# Fitting a nanobody to a bacterial DUF3387 domain

The target is a bacterial DUF3387 domain-containing protein: MAKKGKTDPTPTEAQVEQYEMLYPILTNLLVETKELSKKKPDNPLNKLKVQMVNKILLQVKDVLANDPALQFLDMLDDETLPSNSDAVFIIAQYEAAMEQFRSKHYYQDKNTYKMRWHTK

The starting binder is a nanobody of 121 residues: QVQLVESGGRLVQTGGSLRLSCAASGDTFSTKNMGWFRQAPGKEREFVAAIVPKLGITYYADSVAGRFTISRDNAKNTVALQMNSLKPEDTAIYYCAAIRALFFDAGPVYWGQGTQVTVSS

Co-folded model of the target and the binder:
């Protein structure tokens, strides 16, 4: 029997609110890190910056707590410190995961033609 | 233009508490990272704490983590720094800052005039 079931649970209203506040911050973070990498790709991202990035990435993981992409999302290492280019790579994975999350749970309302979130 | 006015700096004893406040004027408060920096005599200005708008994500220097708390009040356009368990090494001029970039050294920073905090032994 091919049982239909949910593989990705529908987000709560709170997750959507957090998503909407967090996504532009994550996008700006990626832009800023790309600028560092463009100038000095092999330089280590210093410890304070790694801590700032990880605070934001942790919030992204909270939004994605039940999403299968979570298993592929790593934090930056604040002891060995990544290069600027490695930090870009890791942060970009979070942005991609957030875009996939939106594409799965964001739809066009048949009556109003406005884009809306599926929420529980 | 952002105008930042700090208040609340004074002399306190070691172990005491103090609350600094920063009033922001202009149209940038709700969109800027807000922070506190400090400069002790003979030292360079150093980062203390920052708060990101909307989500309220906070960052602290290791030297103050667990003792200081940054908060913002968007209705009053203020940012505050609650300082507990003060030590003589916390003696400094404390500056409110409005920061365009998430990385504090990546873009322009708008500074207040500073408020003196002195912690006596």
């Amino acid at each position: 029997m091919a049982k239909k079931g949910k593989t990705d649970p529908t987000p709560t209203e709170a997750q959507v609110e957090q998503y909407e506040m967090l996504y532009p911050i994550l996008t700006n973070l990626l832009v800023e890190t790309k600028e560092l990498s463009k100038k000095k790709p092999d330089n280590p991202l210093n410890k304070l910056k790694v801590q700032m990035v990880n605070k934001i990435l942790l919030q992204v993981k909270d939004v994605l707590a039940n999403d299968p992409a979570l298993q592929f999302l790593d934090m930056l290492d604040d002891e060995t410190l990544p290069s600027n280019s490695d930090a870009v790579f890791i942060i970009a994975q979070y942005e991609a995961a957030m875009e996939q999350f939106r594409s799965k749970h964001y739809y066009q309302d048949k009556n109003t033609y406005k884009m809306r979130w599926h929420t529980k | 233009q952002v105008q930042l006015v700090e208040s609340g700096g004074r002399l306190v004893q070691t172990g005491g508490s103090l609350r600094l406040s920063c009033a922001a004027s202009g149209d940038t408060f709700s969109t800027k990272n807000m922070g506190w920096f400090r400069q002790a005599p003979g030292k360079e200005r150093e980062f203390v704490a920052a708060i990101v708008p909307k989500l309220g994500i906070t960052y602290y220097a290791d030297s103050v983590a667990g003792r200081f708390t940054i908060s913002r009040d968007n209705a009053k356009n203020t940012v505050a720094l609650q300082m507990n368990s003060l030590k003589p090494e916390d003696t400094a001029i404390y500056y409110c800052a409005a920061i365009r970039a998430l990385f504090f050294d990546a873009g322009p920073v708008y500074w207040g005039q500073g408020t003196q905090v002195t912690v006596s032994s």

The site is largely helical. The binder's CDR3 loop places L102 and F103 against a mostly nonpolar surface that includes target I25, L29, L36 and V53, with the charged E32 and K49 alongside. Its CDR2 loop reaches target M21, L22, I25, M52, K55, I56 and Q59.

Numbering runs sequentially along each chain and follows no antibody scheme. Every structure and binding effect here is a computer prediction, not a measurement. Mutations are always in the binder, and each mutant is made from and compared with the incumbent, the best design so far.

## CDR3 and the surface around target L29

Q: Binder S30, in CDR1, has no lasting contact with the target. L102 lies against target I25, N28 and L29, and its backbone hydrogen-bonds to E32. Is S30->R/L102->F predicted to compromise binding?

A: No, it is predicted to strengthen it, and the mutant becomes the incumbent. F102 keeps the backbone bond and trades target N28 for M52 and I56, while binder F103 gains target M52 and loses T33. R30 makes no lasting contact. The ring's reach across nonpolar side chains may explain the gain, but this pair does not separate the two mutations.

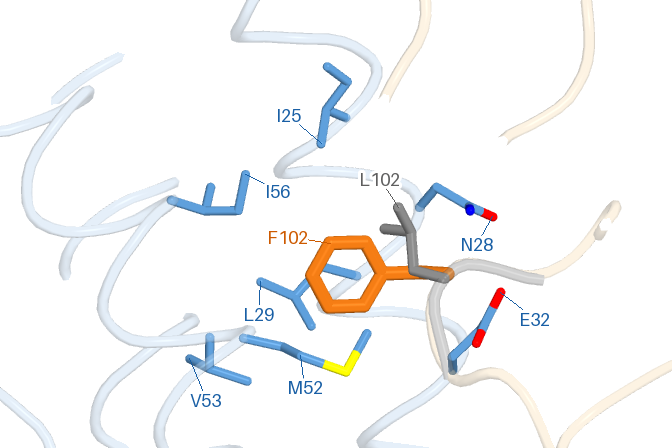
L102->F near target I25, L29, E32, M52 and I56, with the old side chain in gray, the new one in orange and target residues in blue. Here and below, any dashes link polar atoms that lie close in one sampled model; the text follows the consensus of the predictions, so the two can differ.

Q: Binder F102 now touches target I25, L29, M52 and I56. Does the F102->W mutant show higher predicted affinity than the incumbent?

A: No, predicted affinity is greatly diminished, and F102 stays. The mutant cannot be placed reliably on the target, so there are no new contacts to read. The larger indole ring may be too bulky for this spot.

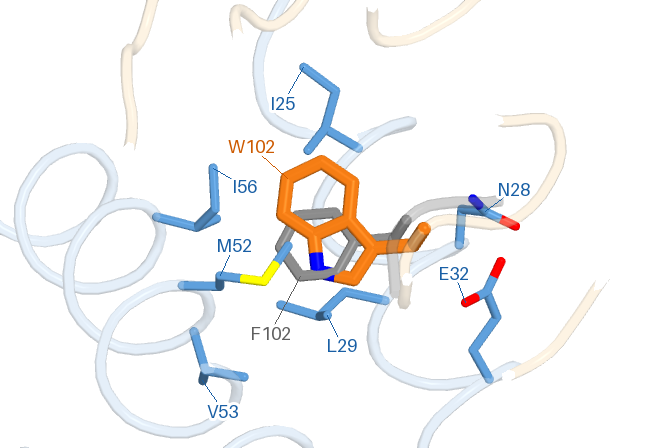
F102->W among target I25, L29, M52, V53 and I56.

Q: Binder R100, also in CDR3, has no persistent partner on the target. Could R100->F give the binder a tighter modelled hold?

A: Yes, the modelled hold is tighter, and F100 is carried forward. It has no persistent partner either, but binder F104 now reaches target L48. The effect may be indirect, through the shape of the loop, though the contacts do not settle this.

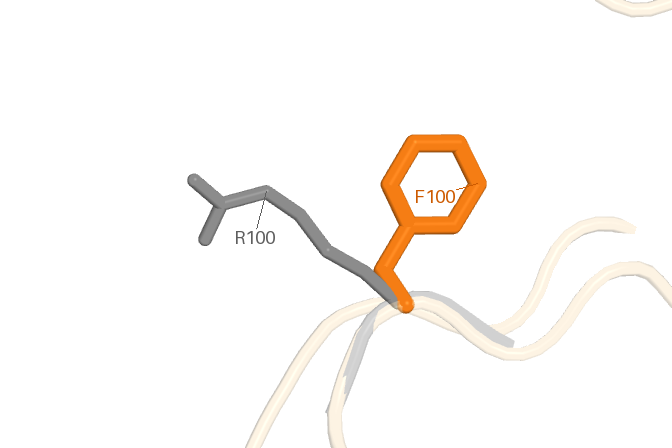
R100->F, with no target residue near enough to be drawn.

## CDR2 beside target K55

Q: Binder I57 rests on target K55 and Q59, and binder Y59 on target M52 and K55. Is the I57->F/Y59->F mutant predicted to be a poorer binder than the incumbent?

A: Yes, it is predicted to be poorer, and neither mutation is kept. F57 adds target I56 and F59 keeps the tyrosine's partners, while binder F102 loses target V53. A ring at 57 might shift the fit, or the hydroxyl at 59 might matter. Either way, a new contact does not guarantee a better design.

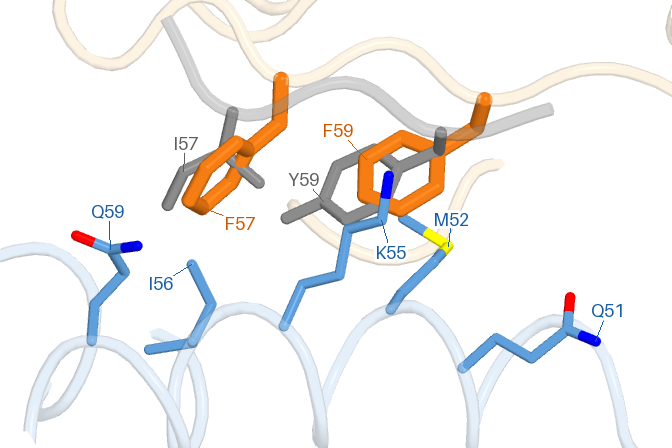
I57->F/Y59->F beside target Q51, M52, K55, I56 and Q59.

## The nonpolar center and its polar borders

Q: In the incumbent, F102 meets target I25, L29, M52, V53 and I56. Does F102->L, which restores the starting residue, compromise predicted binding?

A: Yes, predicted binding is severely compromised, so F102 remains. Leucine retains target I25, L29, I56 and the backbone bond to E32, but misses M52 and V53. In this background it seems to surrender some of the ring's packing and gain nothing in return.

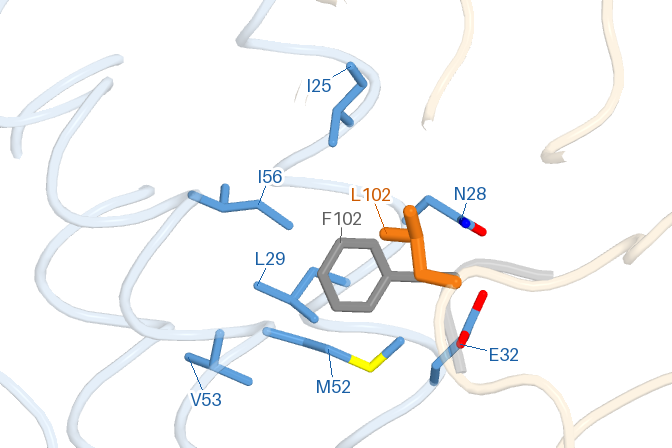
F102->L with target I25, L29, E32, M52, V53 and I56.

Q: Binder I57 leans on target K55 and Q59, and the backbone of binder T58 hydrogen-bonds to that same lysine. Does the I57->E/T58->I mutant show enhanced computed affinity?

A: No, computed affinity is much diminished, and the incumbent stands. E57 still touches target K55 and hydrogen-bonds to Q59, and I58 keeps the backbone bond, but binder F102 loses target V53. Stripping water from a carboxylate may cost more than the new bond repays, although T58->I could also be responsible.

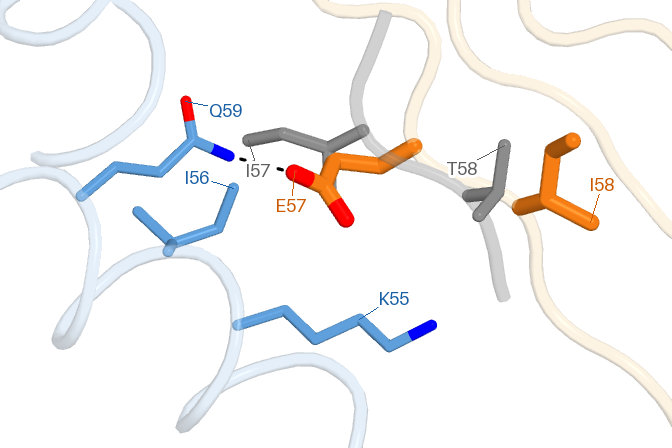
I57->E/T58->I next to target K55, I56 and Q59.

Q: Binder D105 forms a salt bridge with target K49. Could D105->E tighten the predicted hold?

A: No, the predicted hold is far looser, and D105 is retained. Glutamate still makes the salt bridge, but binder F104 loses target L48. The charge is unchanged, so the likely problem is geometry: an extra methylene adds flexibility and may displace the neighboring part of the loop.

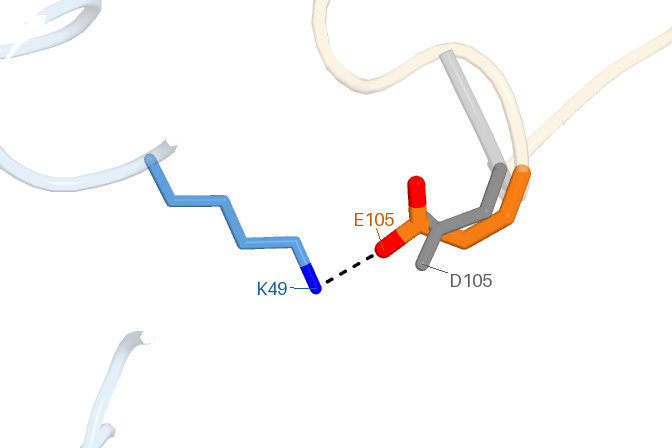
D105->E and target K49.

Q: The ring of binder F102 spans target I25, L29, M52, V53 and I56. Is the F102->V mutant expected to be a poorer binder than the incumbent?

A: No, it is expected to be a better binder, and it takes over as incumbent. V102 touches target N28, L29 and E32 and keeps the backbone bond. Binder F103 regains target T33, and binder A106 meets target E32. Valine gives up much of the ring's packing, but unlike leucine it brings gains elsewhere. Its short, beta-branched side chain may let the loop settle differently, and size alone does not order the residues tried here.

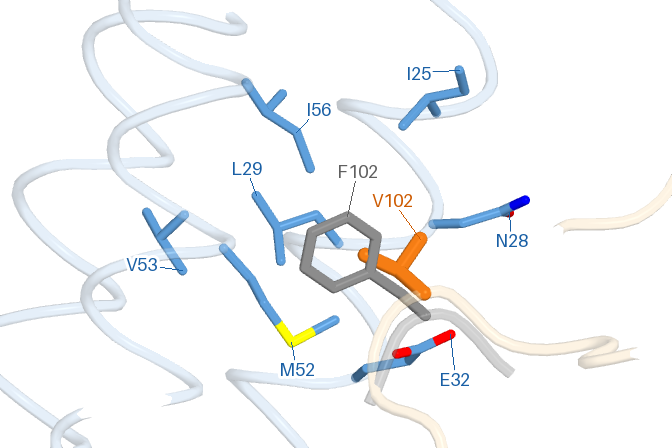
F102->V among target I25, N28, L29, E32 and M52.

## The aromatic residues around target M52

Q: Binder Y59 touches target M52 and K55, and binder F104 touches target L48 and M52. Binder F103 is surrounded by target L29, E32, T33, L36, K49, M52 and V53. Does Y59->T/F103->R/F104->I compromise modelled binding?

A: Yes, modelled binding is badly compromised, and all three mutations are dropped. No dependable arrangement of the complex emerges. Removing three rings while putting a charge into largely nonpolar surroundings is a plausible cause, but the blame cannot be divided.

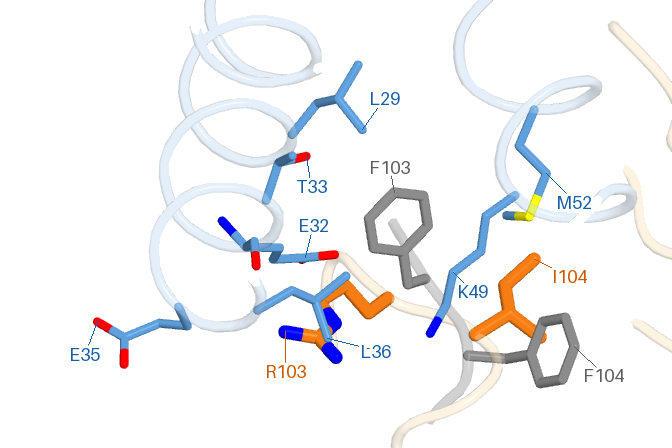
F103->R/F104->I overlaid on the incumbent's pose, with target L29, E32, T33, L36, K49 and M52.

Q: Binder Y59 and F104 share target M52, and also reach K55 and L48 respectively. Binder V102 sits by target N28, L29 and E32. Does the Y59->A/V102->H/F104->W mutant show enhanced predicted affinity?

A: No, predicted affinity is sharply diminished, and the incumbent is unchanged. The mutant's position on the target is too uncertain to yield contacts. Lost packing at 59, a polar ring at 102 and added bulk at 104 are all candidates, and none is isolated.

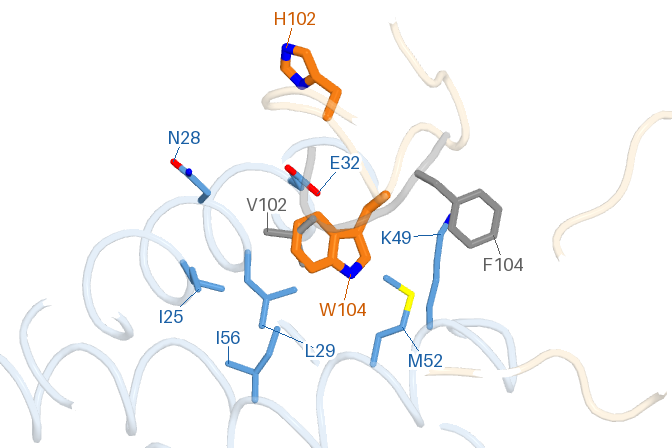
V102->H/F104->W overlaid on the incumbent's pose, with target I25, N28, L29, E32, K49 and M52.

Q: Binder T31, in CDR1, has no stable target contact. V102 meets target N28, L29 and E32, and F104 meets target L48 and M52. Could T31->I/V102->L/F104->W give a tighter computed hold?

A: Yes, the computed hold is tighter, and all three mutations enter the incumbent. L102 touches target I25, N28, L29 and M52 and keeps the backbone bond, while neither I31 nor W104 engages the target consistently. CDR2 contacts change too: binder V52 gains target M52, and binder K54 and L55 gain target I25. Meanwhile binder K54 leaves target M21, and binder Y59 leaves target K55.

The nanobody may be seated a little differently, but no single mutation can take the credit. Both L102 and W104 appear in earlier losing mutants, which suggests that the surrounding sequence matters.

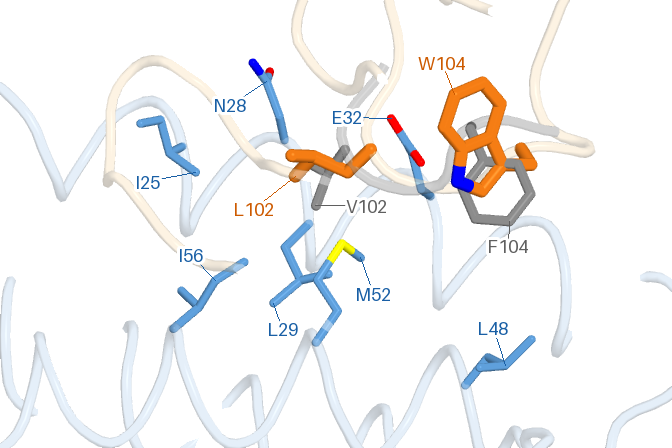
V102->L/F104->W with target I25, N28, L29, L48 and M52.

Q: Binder F103 nestles among target L29, E32, T33, L36, K49, M52 and V53, and its backbone hydrogen-bonds to E32. Is the F103->R mutant predicted to be a poorer binder than the incumbent?

A: Yes, it is predicted to be far poorer, and F103 stays. No trustworthy bound structure is found, and this time the arginine is the only change. Although target E32 is close, the pocket probably suits a nonpolar ring better than a flexible, positively charged side chain, particularly beside target K49.

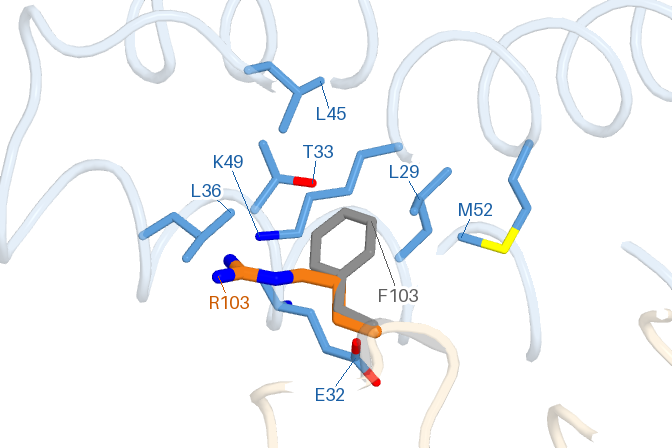
F103->R overlaid on the incumbent's pose, amid target L29, E32, T33, L36, L45, K49 and M52.

## The CDR2 flank and the CDR3 pocket

Q: Binder I57 lies on target K55, I56 and Q59. L102 covers target I25, N28, L29 and M52, and F103 fills the pocket lined by target L29, L36 and V53. Is I57->P/L102->A/F103->S expected to compromise binding?

A: Yes, binding is expected to suffer heavily, and the mutant is discarded. Its placement is unresolved, so new contacts are unknown. Alanine and serine remove much of CDR3's nonpolar surface, and proline may distort CDR2. Any of these could contribute.

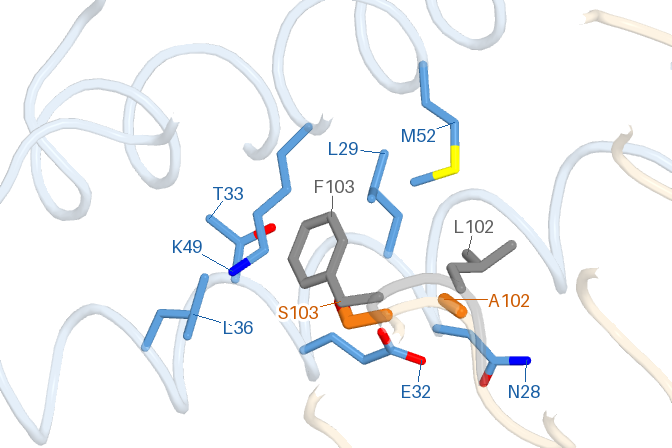
L102->A/F103->S overlaid on the incumbent's pose, with target N28, L29, E32, L36, K49 and M52.

Q: Binder I57 still contacts target K55, I56 and Q59. Does the I57->Q mutant show enhanced modelled affinity?

A: No, modelled affinity is diminished, and I57 is kept. Glutamine touches target K55 and hydrogen-bonds to its backbone, but lets go of I56 and Q59. Binder Y59 regains target K55, yet binder V52 loses target M52. The backbone bonds from binder L55 to target Q59 and from binder Y60 to target Q51 also disappear. Isoleucine's compact, nonpolar shape probably helps keep this stretch aligned.

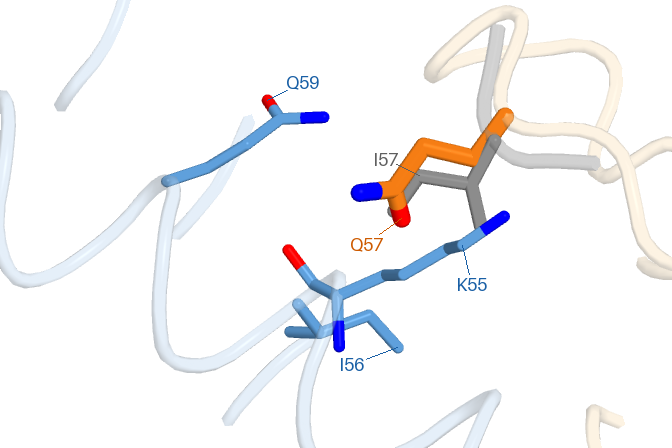
I57->Q beside target K55, I56 and Q59.

Q: Binder K54 touches target I25, and F103 occupies its pocket between target L29, L36, M52 and V53. Could K54->F/F103->M give a tighter predicted hold?

A: No, the predicted hold is much looser, and the incumbent remains. F54 only grazes target M21, and binder L55 loses target I56. M103 keeps the backbone bond and most of the pocket contacts, exchanging target M52 for L45. A flexible chain may fill the space less well than a flat ring, but the mutation at 54 could equally account for the loss.

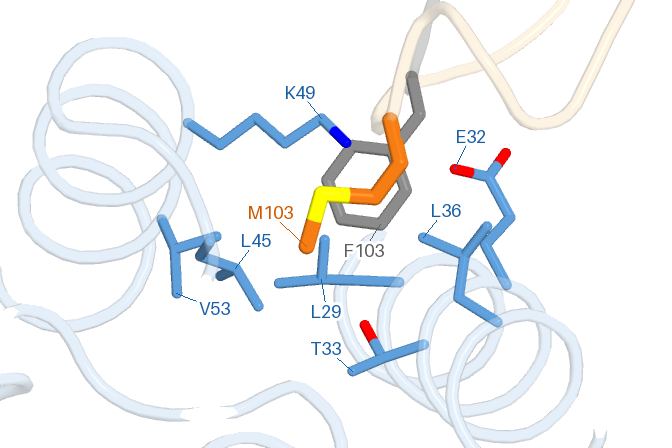
F103->M among target L29, E32, T33, L36, L45, K49 and V53.

## The whole interface

The best design overall is: QVQLVESGGRLVQTGGSLRLSCAASGDTFRIKNMGWFRQAPGKEREFVAAIVPKLGITYYADSVAGRFTISRDNAKNTVALQMNSLKPEDTAIYYCAAIFALFWDAGPVYWGQGTQVTVSS

It carries S30->R/T31->I/R100->F/F104->W, with position 102 back at its starting leucine. It is predicted to bind far better than the starting nanobody, and its interface is modelled with confidence. None of the four changed residues holds a steady contact with the target, so their combined benefit is presumably indirect.

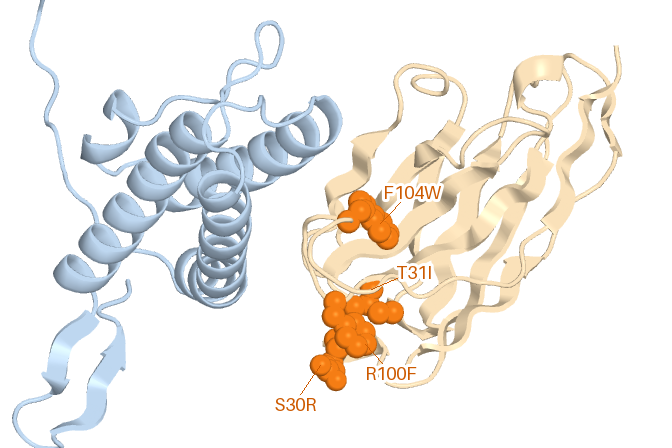
The final complex, with the target in pale blue, the binder in pale orange and side chains that differ from the start as orange spheres.

In CDR3, the predictions favor phenylalanine at 103, set among target L29, L36, M52 and V53, and backbone hydrogen bonds from 102 and 103 to target E32. They prefer aspartate to glutamate at 105, opposite target K49. Position 102 suits a nonpolar side chain smaller than tryptophan: valine beats phenylalanine and phenylalanine beats leucine in one background, yet leucine serves in the best design alongside I31 and W104.

In CDR2, the favored design keeps leucine at 55 against target M21, L22 and I25, isoleucine at 57 against target K55, I56 and Q59, and tyrosine at 59 against target Q51 and M52. The framework adds F47 on target L48 and a salt bridge from D62 to target K47. Of these positions, only 57 is tested alone.

The predictions argue against tryptophan at 102, arginine at 103, a longer acid at 105 and glutamine at 57, and every combination that replaces binder I57, Y59 or F103 also fares worse. They favor preserving these contacts while varying the residues around them, and judging each new contact against what it costs elsewhere.